# Side-chain replacements in a nanobody against a Rhodobacterales host attachment protein

Target, host attachment protein from Rhodobacterales: MKTLRTLYLLASEEDFRLLRTDEPQLKVLAHRKADDFADVAYRYPSEQSHNHGGPGAPGFDTGATANKTEQERIRFARHIVETLQDEWSTGNHDRIVIAAGPKLLGQLRDEMPAGLHAHVAAELHKDLMKIPLHDLSAHFADVSVSATGP

Starting nanobody binder, numbered sequentially along the chain: QVQLQESGGGLVQAGGSLRLSCAASGGTSSIRLMAWFRQAPGKAREFAAGIYVGSGSTDYEDSVKGRFTISRDNAKNTMYLQMNSLKPEDTAVYYCAAFKRTSVPGTTITVNIDYWGKGTQVTVSS

The predicted pose of the binder on its target:
Amino acid sequence: MKTLRTLYLLASEEDFRLLRTDEPQLKVLAHRKADDFADVAYRYPSEQSHNHGGPGAPGFDTGATANKTEQERIRFARHIVETLQDEWSTGNHDRIVIAAGPKLLGQLRDEMPAGLHAHVAAELHKDLMKIPLHDLSAHFADVSVSATGP
Amino acid sequence: QVQLQESGGGLVQAGGSLRLSCAASGGTSSIRLMAWFRQAPGKAREFAAGIYVGSGSTDYEDSVKGRFTISRDNAKNTMYLQMNSLKPEDTAVYYCAAFKRTSVPGTTITVNIDYWGKGTQVTVSS
């Protein structure tokens, strides 16, 4: 019986991890932070959001701040998908499982090319980034699939 | 349940063209993505082309870009693959696939259910 080699993507608004099954354990393949990407880093708000006065301007920055946060989420999701695609293309994986909070998960779906998306077996609508590696298997127990794929 | 039926395969000379069809029936309203996969002799099944049902956005494997065109007729629930400039390495069984998203009740989990056709042989002679 062939065990499916699952590539796990765990993501939050601040970082993401790629893991794989490495019987009987999980192995970390990558861990990247939003701060690692210059076009996402929230420490550059004035450079990327000068359209509507600076942070701290009274009353009028809420819309600009929301648009900036949404754009940062979009760009981060693109980097996550790009990293996932690279690992999928170079690794020896059978399927993908994604865990992220609802807003980021929705953005990941929007950024994913059809060829990559076709290999996603399940999505967990939770941020699992704070769960220690040795505790993650319990969270994935409900997404087990048969050894044979399509 | 979703049922998929491929047609349009056959034998063709290199440089020729074929058009594959995939008719979808059953509970098709929740399909989010349809795709063509192919499996060459001795190889794993591989993605060739896909189309998102809602947006119509398409995606292609690098080896078929510019030669293959995927499309969908929403009224007929039928997906097509126009294959031009065929090469011997395009020889494979071509499978239609449809992907539907479903929530597991009482959980925060969404599973993706895939449906597959029986496949249609495409043989490109040199």
């Amino acid at each position: 019986m062939k065990t499916l080699r699952t590539l796990y993507l765990l993501a939050s608004e601040e970082d993401f991890r790629l893991l794989r099954t490495d019987e009987p354990q999980l192995k970390v393949l990558a861990h990247r932070k939003a701060d690692d990407f210059a076009d996402v880093a929230y420490r550059y708000p004035s450079e990327q959001s000068h359209n509507h006065g600076g942070p701290g301007a009274p009353g009028f920055d809420t819309g600009a701040t929301a648009n900036k946060t949404e754009q940062e989420r979009i760009r981060f999701a693109r980097h996550i998908v790009e990293t996932l695609q690279d690992e999928w293309s170079t690794g020896n994986h059978d399927r993908i499982v994604i865990a992220a909070g609802p807003k980021l998960l929705g953005q990941l779906r929007d950024e994913m090319p059809a060829g990559l998306h076709a290999h996603v077996a399940a999505e967990l609508h939770k941020d699992l980034m704070k769960i220690p590696l040795h505790d993650l298997s319990a969270h994935f127990a409900d997404v087990s699939v048969s050894a044979t794929g399509p | 349940q979703v049922q998929l039926q491929e047609s349009g395969g056959g034998l063709v000379q290199a440089g020729g063209s074929l058009r594959l069809s995939c008719a979808a029936s059953g509970g098709t309203s929740s399909i989010r993505l349809m795709a063509w996969f192919r499996q060459a002799p001795g190889k794993a099944r591989e993605f060739a082309a896909g189309i998102y049902v809602g947006s119509g956005s398409t995606d292609y494997e690098d080896s078929v870009k510019g030669r293959f065109t995927i499309s969908r007729d929403n009224a007929k629930n039928t997906m097509y693959l126009q294959m031009n400039s065929l090469k011997p390495e395009d020889t494979a069984v071509y499978y239609c696939a449809a992907f539907k998203r479903t929530s597991v009740p009482g959980t925060t989990i969404t599973v993706n259910i895939d449906y597959w056709g029986k496949g249609t042989q495409v043989t490109v002679s040199s």

All structures and outcomes below are computational predictions, and none has been checked by experiment.

## 1. Y52N+N112D

Binder Y52, in CDR2, lay against target P113, A114 and H117 and hydrogen-bonded to H117 and the M112 backbone. Binder N112, in CDR3, bonded to the backbone of target V120 and A121. The design scored far below the starting sequence, which remained the working design. No reliable pose emerged. Losing the aromatic ring or placing a carboxylate beside backbone carbonyls could each have been responsible.

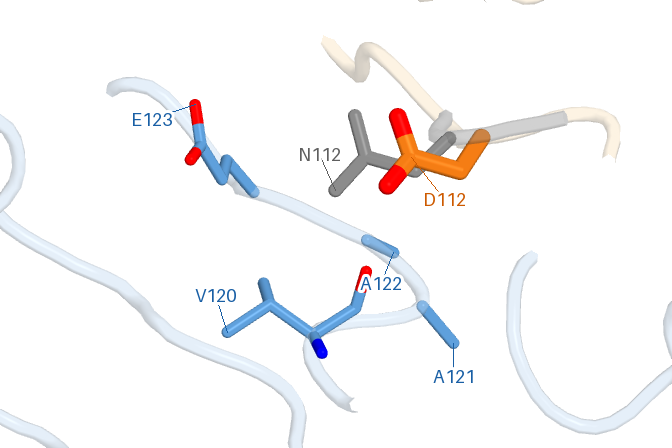
N112D near target V120, A121, A122 and E123, with the old side chain gray, the new one orange and target residues blue. Dashes in these pictures mark polar contacts in a single prediction; only those that persist from model to model count as bonds in the text.

## 2. R101K+I109L

In CDR3, binder R101 rested against the like-charged target R109, and binder I109 contacted target D142 and V143. The design scored level with the working design and was not retained. K101 gained a salt bridge to target E123 and a hydrogen bond to H117 but stayed near R109, while L109 exchanged target V143 for L124. These conservative replacements rearranged contacts without a net benefit.

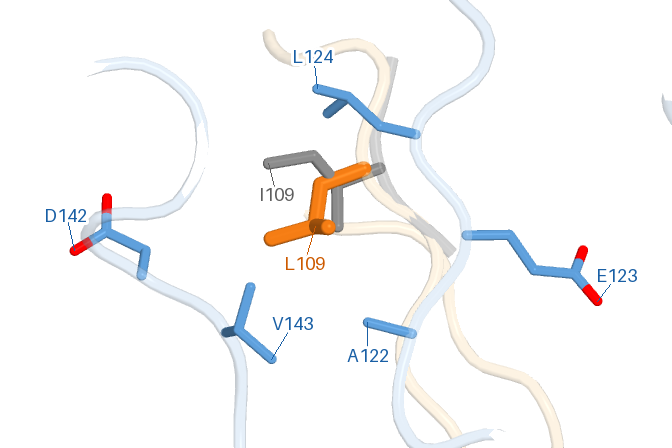
I109L with target A122, E123, L124, D142 and V143.

## 3. F99I

Binder F99, at the base of CDR3, packed against A118 in a target helix. With isoleucine there, the design scored below the working design and was set aside. I99 still reached target A118, so the contacts did not explain the decline, although the smaller side chain may have filled the space less well.

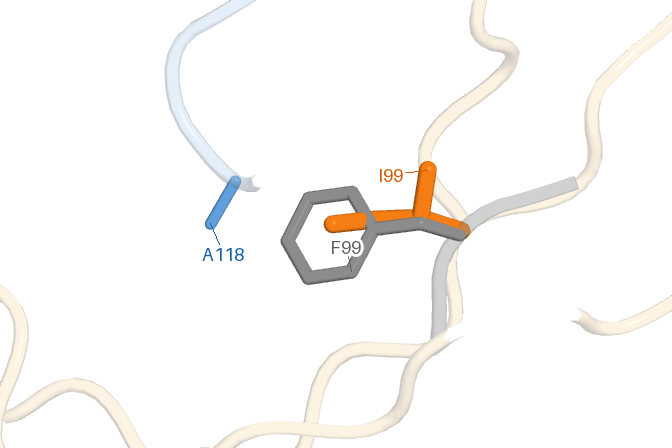
F99I beside target A118.

## 4. L33F+G50N

Binder L33, in CDR1, sat against target A114, H117 and A118, and G50, in CDR2, only grazed target A114. The pair scored far below the working design and gave no dependable pose. Both replacements added bulk facing the same short helix, so crowding was plausible, but neither could be blamed individually.

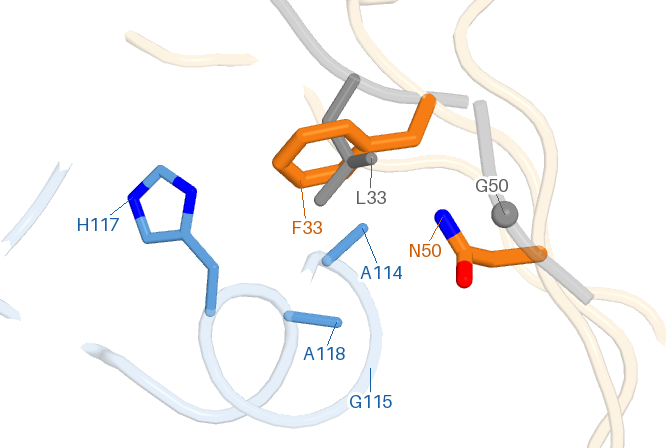
L33F+G50N with target A114, G115, H117 and A118.

## 5. N112Y

Binder N112 contacted target V120 and A121, bonding to V120's backbone and pairing its own backbone with A121. The tyrosine design scored above the starting sequence and became the working design. Y112 kept the A121 pairing, lost the V120 bond, and added hydrogen bonds to target H117 and E123 as well as packing on E123. Binder Y95 and W116 also gained contacts with target P150 and G149, respectively. A long ring with a polar tip probably suited the gap between the target's helix and strand.

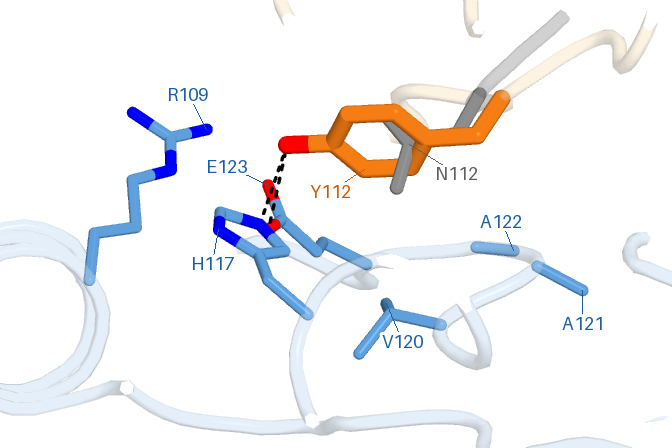
N112Y with target R109, H117, V120, A121, A122 and E123.

## 6. T108D+D114N

In CDR3, binder T108 formed a backbone-to-backbone hydrogen bond with target H125, while binder D114 made only marginal contact with target A147. This design scored above the working design and replaced it. D108 kept the backbone bond, and N114 had no persistent partner. Elsewhere, binder R101 gained a salt bridge to target E123, and binder T110 packed against H125. The loop may have settled more favorably, but the two replacements' contributions were not separated.

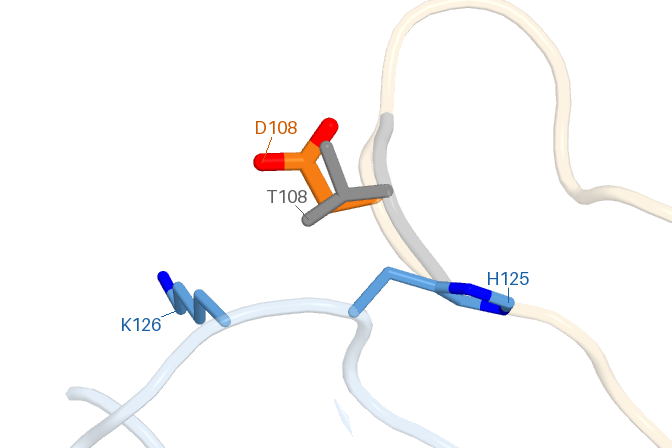
T108D beside target H125 and K126.

## 7. F99I+N114Y

Binder F99 touched target A118, and binder N114 had no lasting contact with the target. Together the replacements scored above the working design, and both were carried forward. I99 stayed on target A118. Y114 hydrogen-bonded to the backbone of target A118 and V120 and packed against those residues, G149 and P150. Binder framework residue F47 shifted from target A114 to A118 and H119. Because F99I alone had been unfavorable in design 3, the tyrosine was the likelier source of the gain.

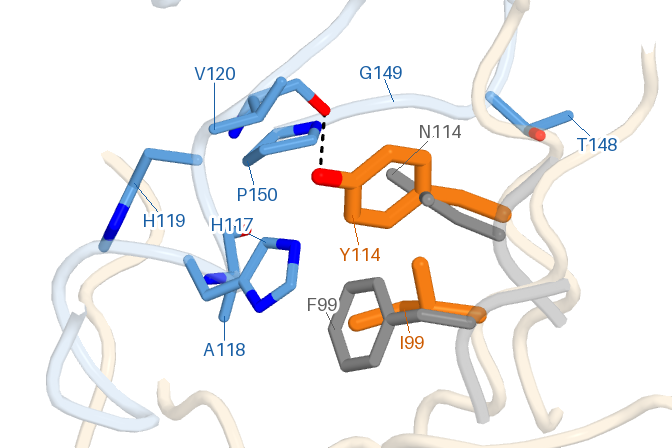
F99I+N114Y with target H117, A118, H119, V120, T148, G149 and P150.

## 8. Y114M

Binder Y114 linked the backbone at the end of the target helix with G149 and P150 at the target's C-terminus. Methionine scored below the working design, so tyrosine stayed. M114 touched only target A118, the hydrogen bonds disappeared, and binder F47 slipped back toward target A114. Hydrophobic bulk alone apparently could not substitute for a ring carrying a hydroxyl.

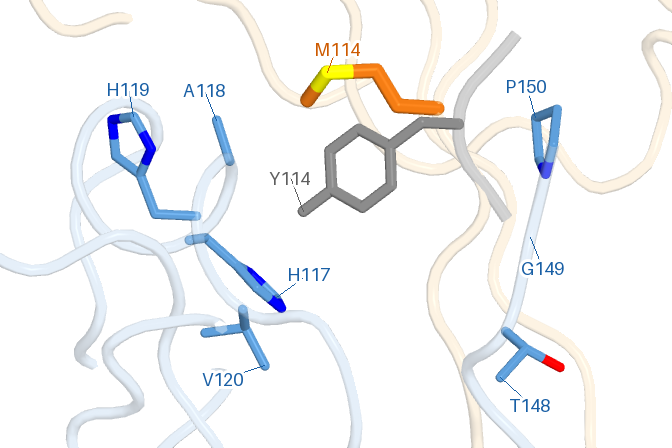
Y114M with target H117, A118, H119, V120, T148, G149 and P150.

## 9. G50S+R101E

Binder G50 lay at the edge of contact with target A114, and binder R101 touched target R109 while forming a salt bridge with E123. The design scored far below the working design and was dropped. S50 bonded to the backbone of target A114, and E101 formed a salt bridge with R109, yet binder L33, F47 and Y114 lost contacts with target A118, H119 and P150, respectively. Serine may have displaced the helix, or glutamate may have been repelled by target E123.

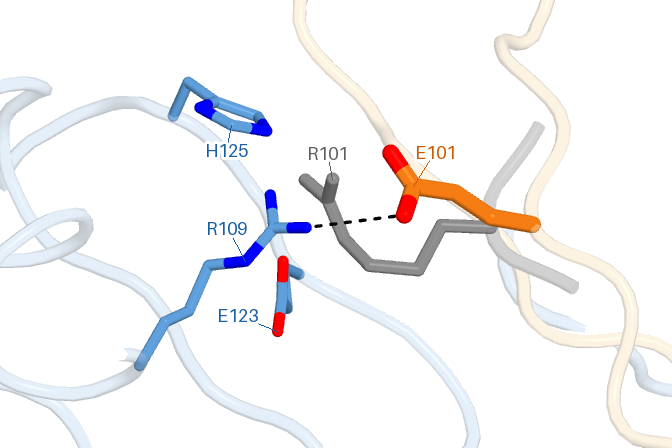
R101E with target R109, E123 and H125.

## 10. R101L

Binder R101 lay between an opposite charge, target E123, and a like charge, target R109. Leucine scored about the same as the working design, which was kept. L101 only brushed these two residues. Losing the salt bridge carried no evident cost, perhaps because the repulsion was removed with it.

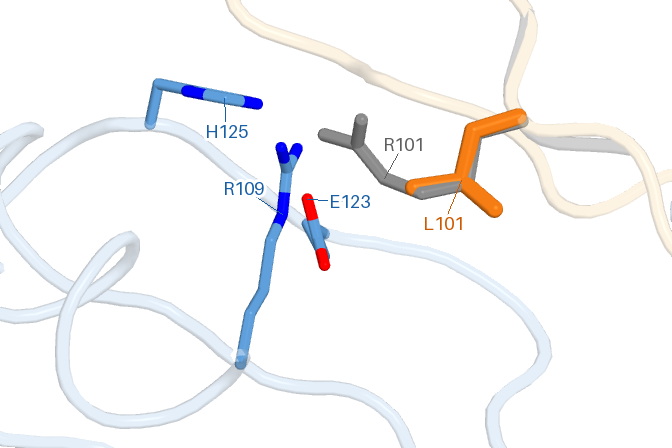
R101L with target R109, E123 and H125.

## 11. Y112N+I113T

Binder Y112 hydrogen-bonded to target H117 and E123, whereas its neighbor I113 had no stable target contact. The design scored below the working design and was not adopted. N112 recovered its bond to the target V120 backbone but no longer reached H117 or E123, and T113 remained unengaged. Given design 5, removal of the tyrosine was the probable cause.

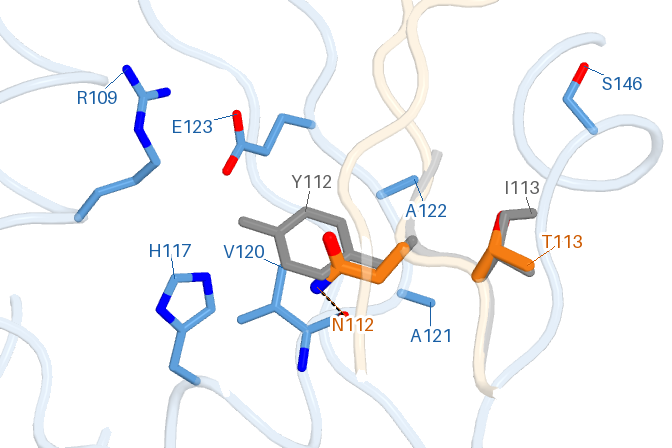
Y112N+I113T with target R109, H117, V120, A121, A122, E123 and S146.

## 12. T110K

Binder T110, in CDR3, paired its backbone with target E123 and both bonded to and packed against H125. The lysine design scored on a par with the working design and was not retained. K110 lost the H125 hydrogen bond but kept the packing and the backbone pairing, suggesting that the main chain mattered more here than the hydroxyl.

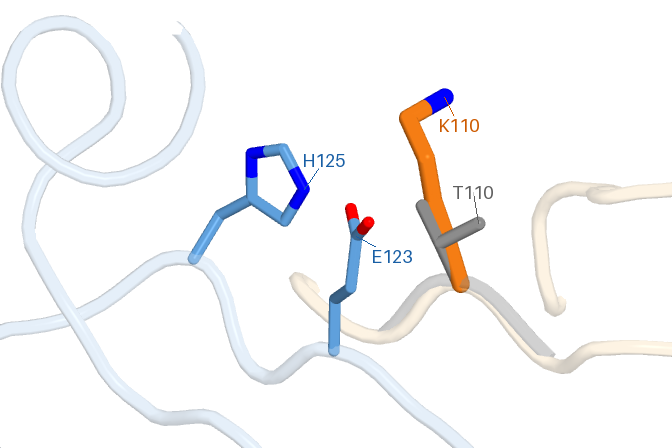
T110K beside target E123 and H125.

## 13. D108S+T110K

Binder D108 and T110 both rested on target H125 and made backbone bonds to H125 and E123, respectively. Replacing both left the design scoring level with the working design, which stood. S108 and K110 preserved the backbone bonds and the packing, as expected for strand-like pairing that depends little on side chains. The negative charge at binder position 108 appeared dispensable.

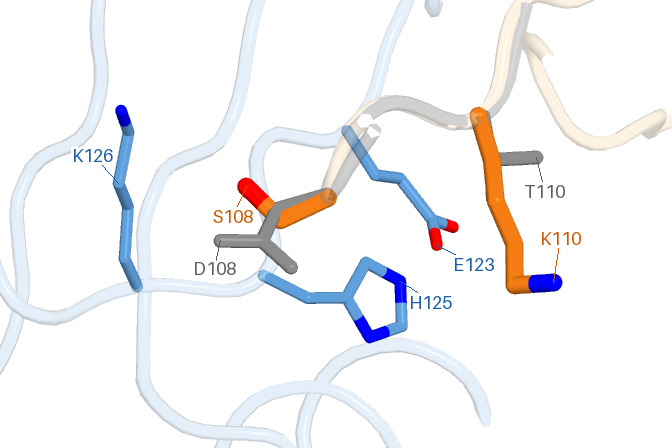
D108S+T110K with target E123, H125 and K126.

## 14. D59L+D108F

Binder D59, in CDR2, contacted target A114 and G115 and hydrogen-bonded to the G115 backbone, while binder D108 paired with target H125. The design scored far below the working design, and the complex could not be modelled with confidence. Aspartate can cap exposed backbone amides at the start of a helix and leucine cannot, which made D59L a plausible cause. A penalty from F108 could not be excluded.

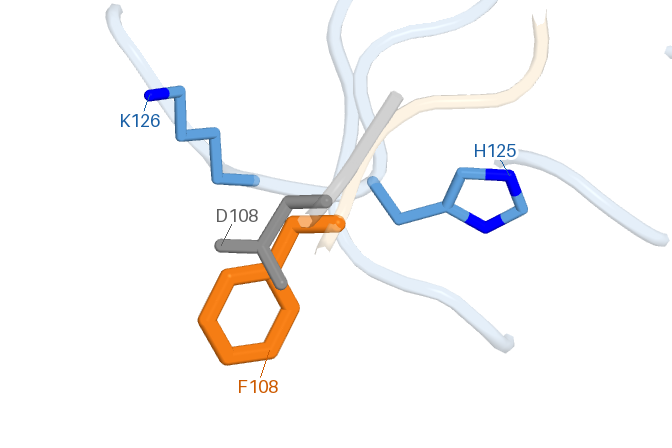
D108F beside target H125 and K126.

## 15. G50R+Y52P

Binder G50 scarcely met target A114, while Y52 covered target P113, A114 and H117 and bonded to M112 and H117. This combination scored far below the working design and was discarded. R50 only skimmed the helix, P52 made no consistent contact, and binder L33 lost its packing on target A114, H117 and A118. A bulky arginine, the missing ring or proline's backbone restriction could each have disrupted this patch.

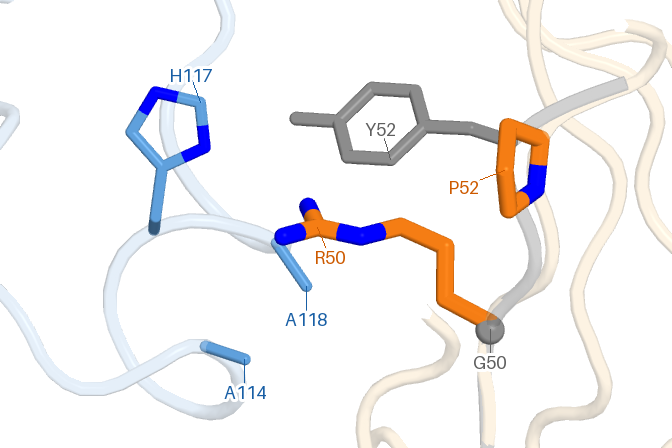
G50R+Y52P with target A114, H117 and A118, the old binder overlaid on the new pose.

## 16. D108H+I113R

Binder D108 lay against target H125 and shared a backbone bond with it, and binder I113 had no regular target partner. The design scored much like the working design, which was left unchanged. H108 kept both interactions, and R113 stayed out of contact. Neither position seemed to need a particular charge.

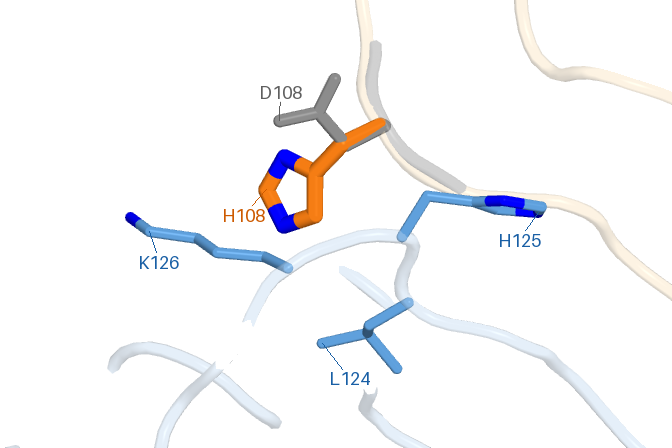
D108H with target L124, H125 and K126.

## 17. G50A

Binder G50, lacking a side chain, made only slight contact with target A114. Alanine scored neither above nor below the working design and was not carried forward. A50 packed against target A114, so there was evidently room for a methyl group, though it brought no gain.

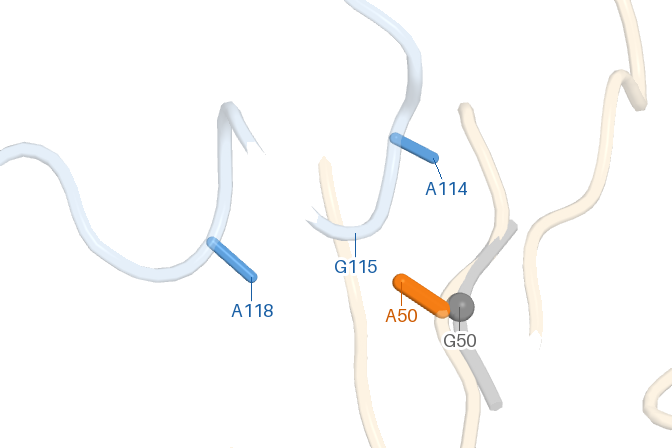
G50A with target A114, G115 and A118.

## 18. R101T

Binder R101 contacted target R109 and formed a salt bridge with E123. With threonine, the design again scored about even with the working design, which was kept. T101 had no sustained target contact, and binder Y114 lost its packing on target P150. As with leucine, the result suggested that arginine contributed little on balance.

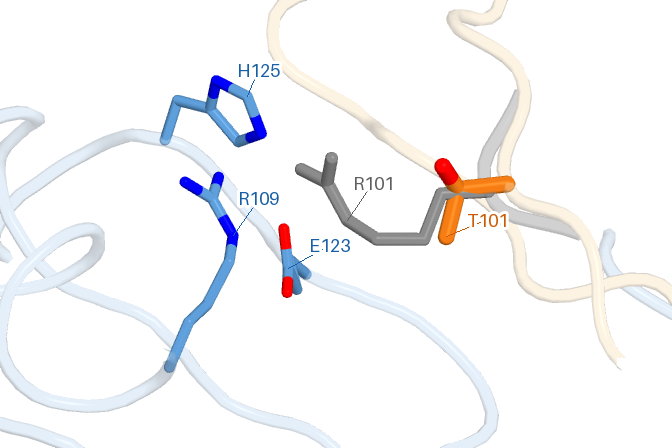
R101T with target R109, E123 and H125.

## Final design and preferences of the target

Design 7 was the best overall. It carried F99I+T108D+N112Y+D114Y relative to the starting nanobody, scored far above it and had a confidently predicted interface.

Final binder: QVQLQESGGGLVQAGGSLRLSCAASGGTSSIRLMAWFRQAPGKAREFAAGIYVGSGSTDYEDSVKGRFTISRDNAKNTMYLQMNSLKPEDTAVYYCAAIKRTSVPGTDITVYIYYWGKGTQVTVSS

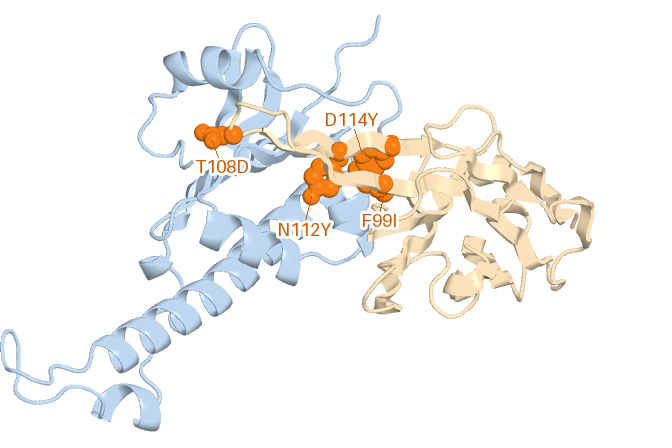
The final complex, with the target pale blue, the binder pale orange and side chains that differ from the start as orange spheres.

The predictions most clearly favored tyrosines at binder positions 112 and 114, each combining ring packing with hydrogen bonding. Y112 spanned target H117 and E123, and Y114 joined the backbone of target A118 and V120 to the G149–P150 tail. Asparagine at either position, or methionine at 114, did less well.

Around the target helix from A114 to H119, the models favored keeping binder L33, F37 and F47 as nonpolar packing partners, Y52 as an aromatic hydrogen-bonding residue, D59 as a backbone acceptor, and glycine or alanine at 50. Every design that replaced L33, Y52 or D59, or put a residue larger than alanine at 50, scored far lower, although each also contained a second replacement. I99 was accepted alongside Y114 but was unfavorable on its own.

Binder positions 108 and 110 mainly supplied backbone bonds to target H125 and E123 and tolerated several polar side chains. Position 109 accepted isoleucine or leucine, and 101 accepted arginine, lysine, leucine or threonine. Phenylalanine at 108 and glutamate at 101 appeared only in pairs that scored far lower, so the predictions gave no support for either. Overall, they favored preserving the close fit around the helix and the backbone pairing over adding salt bridges.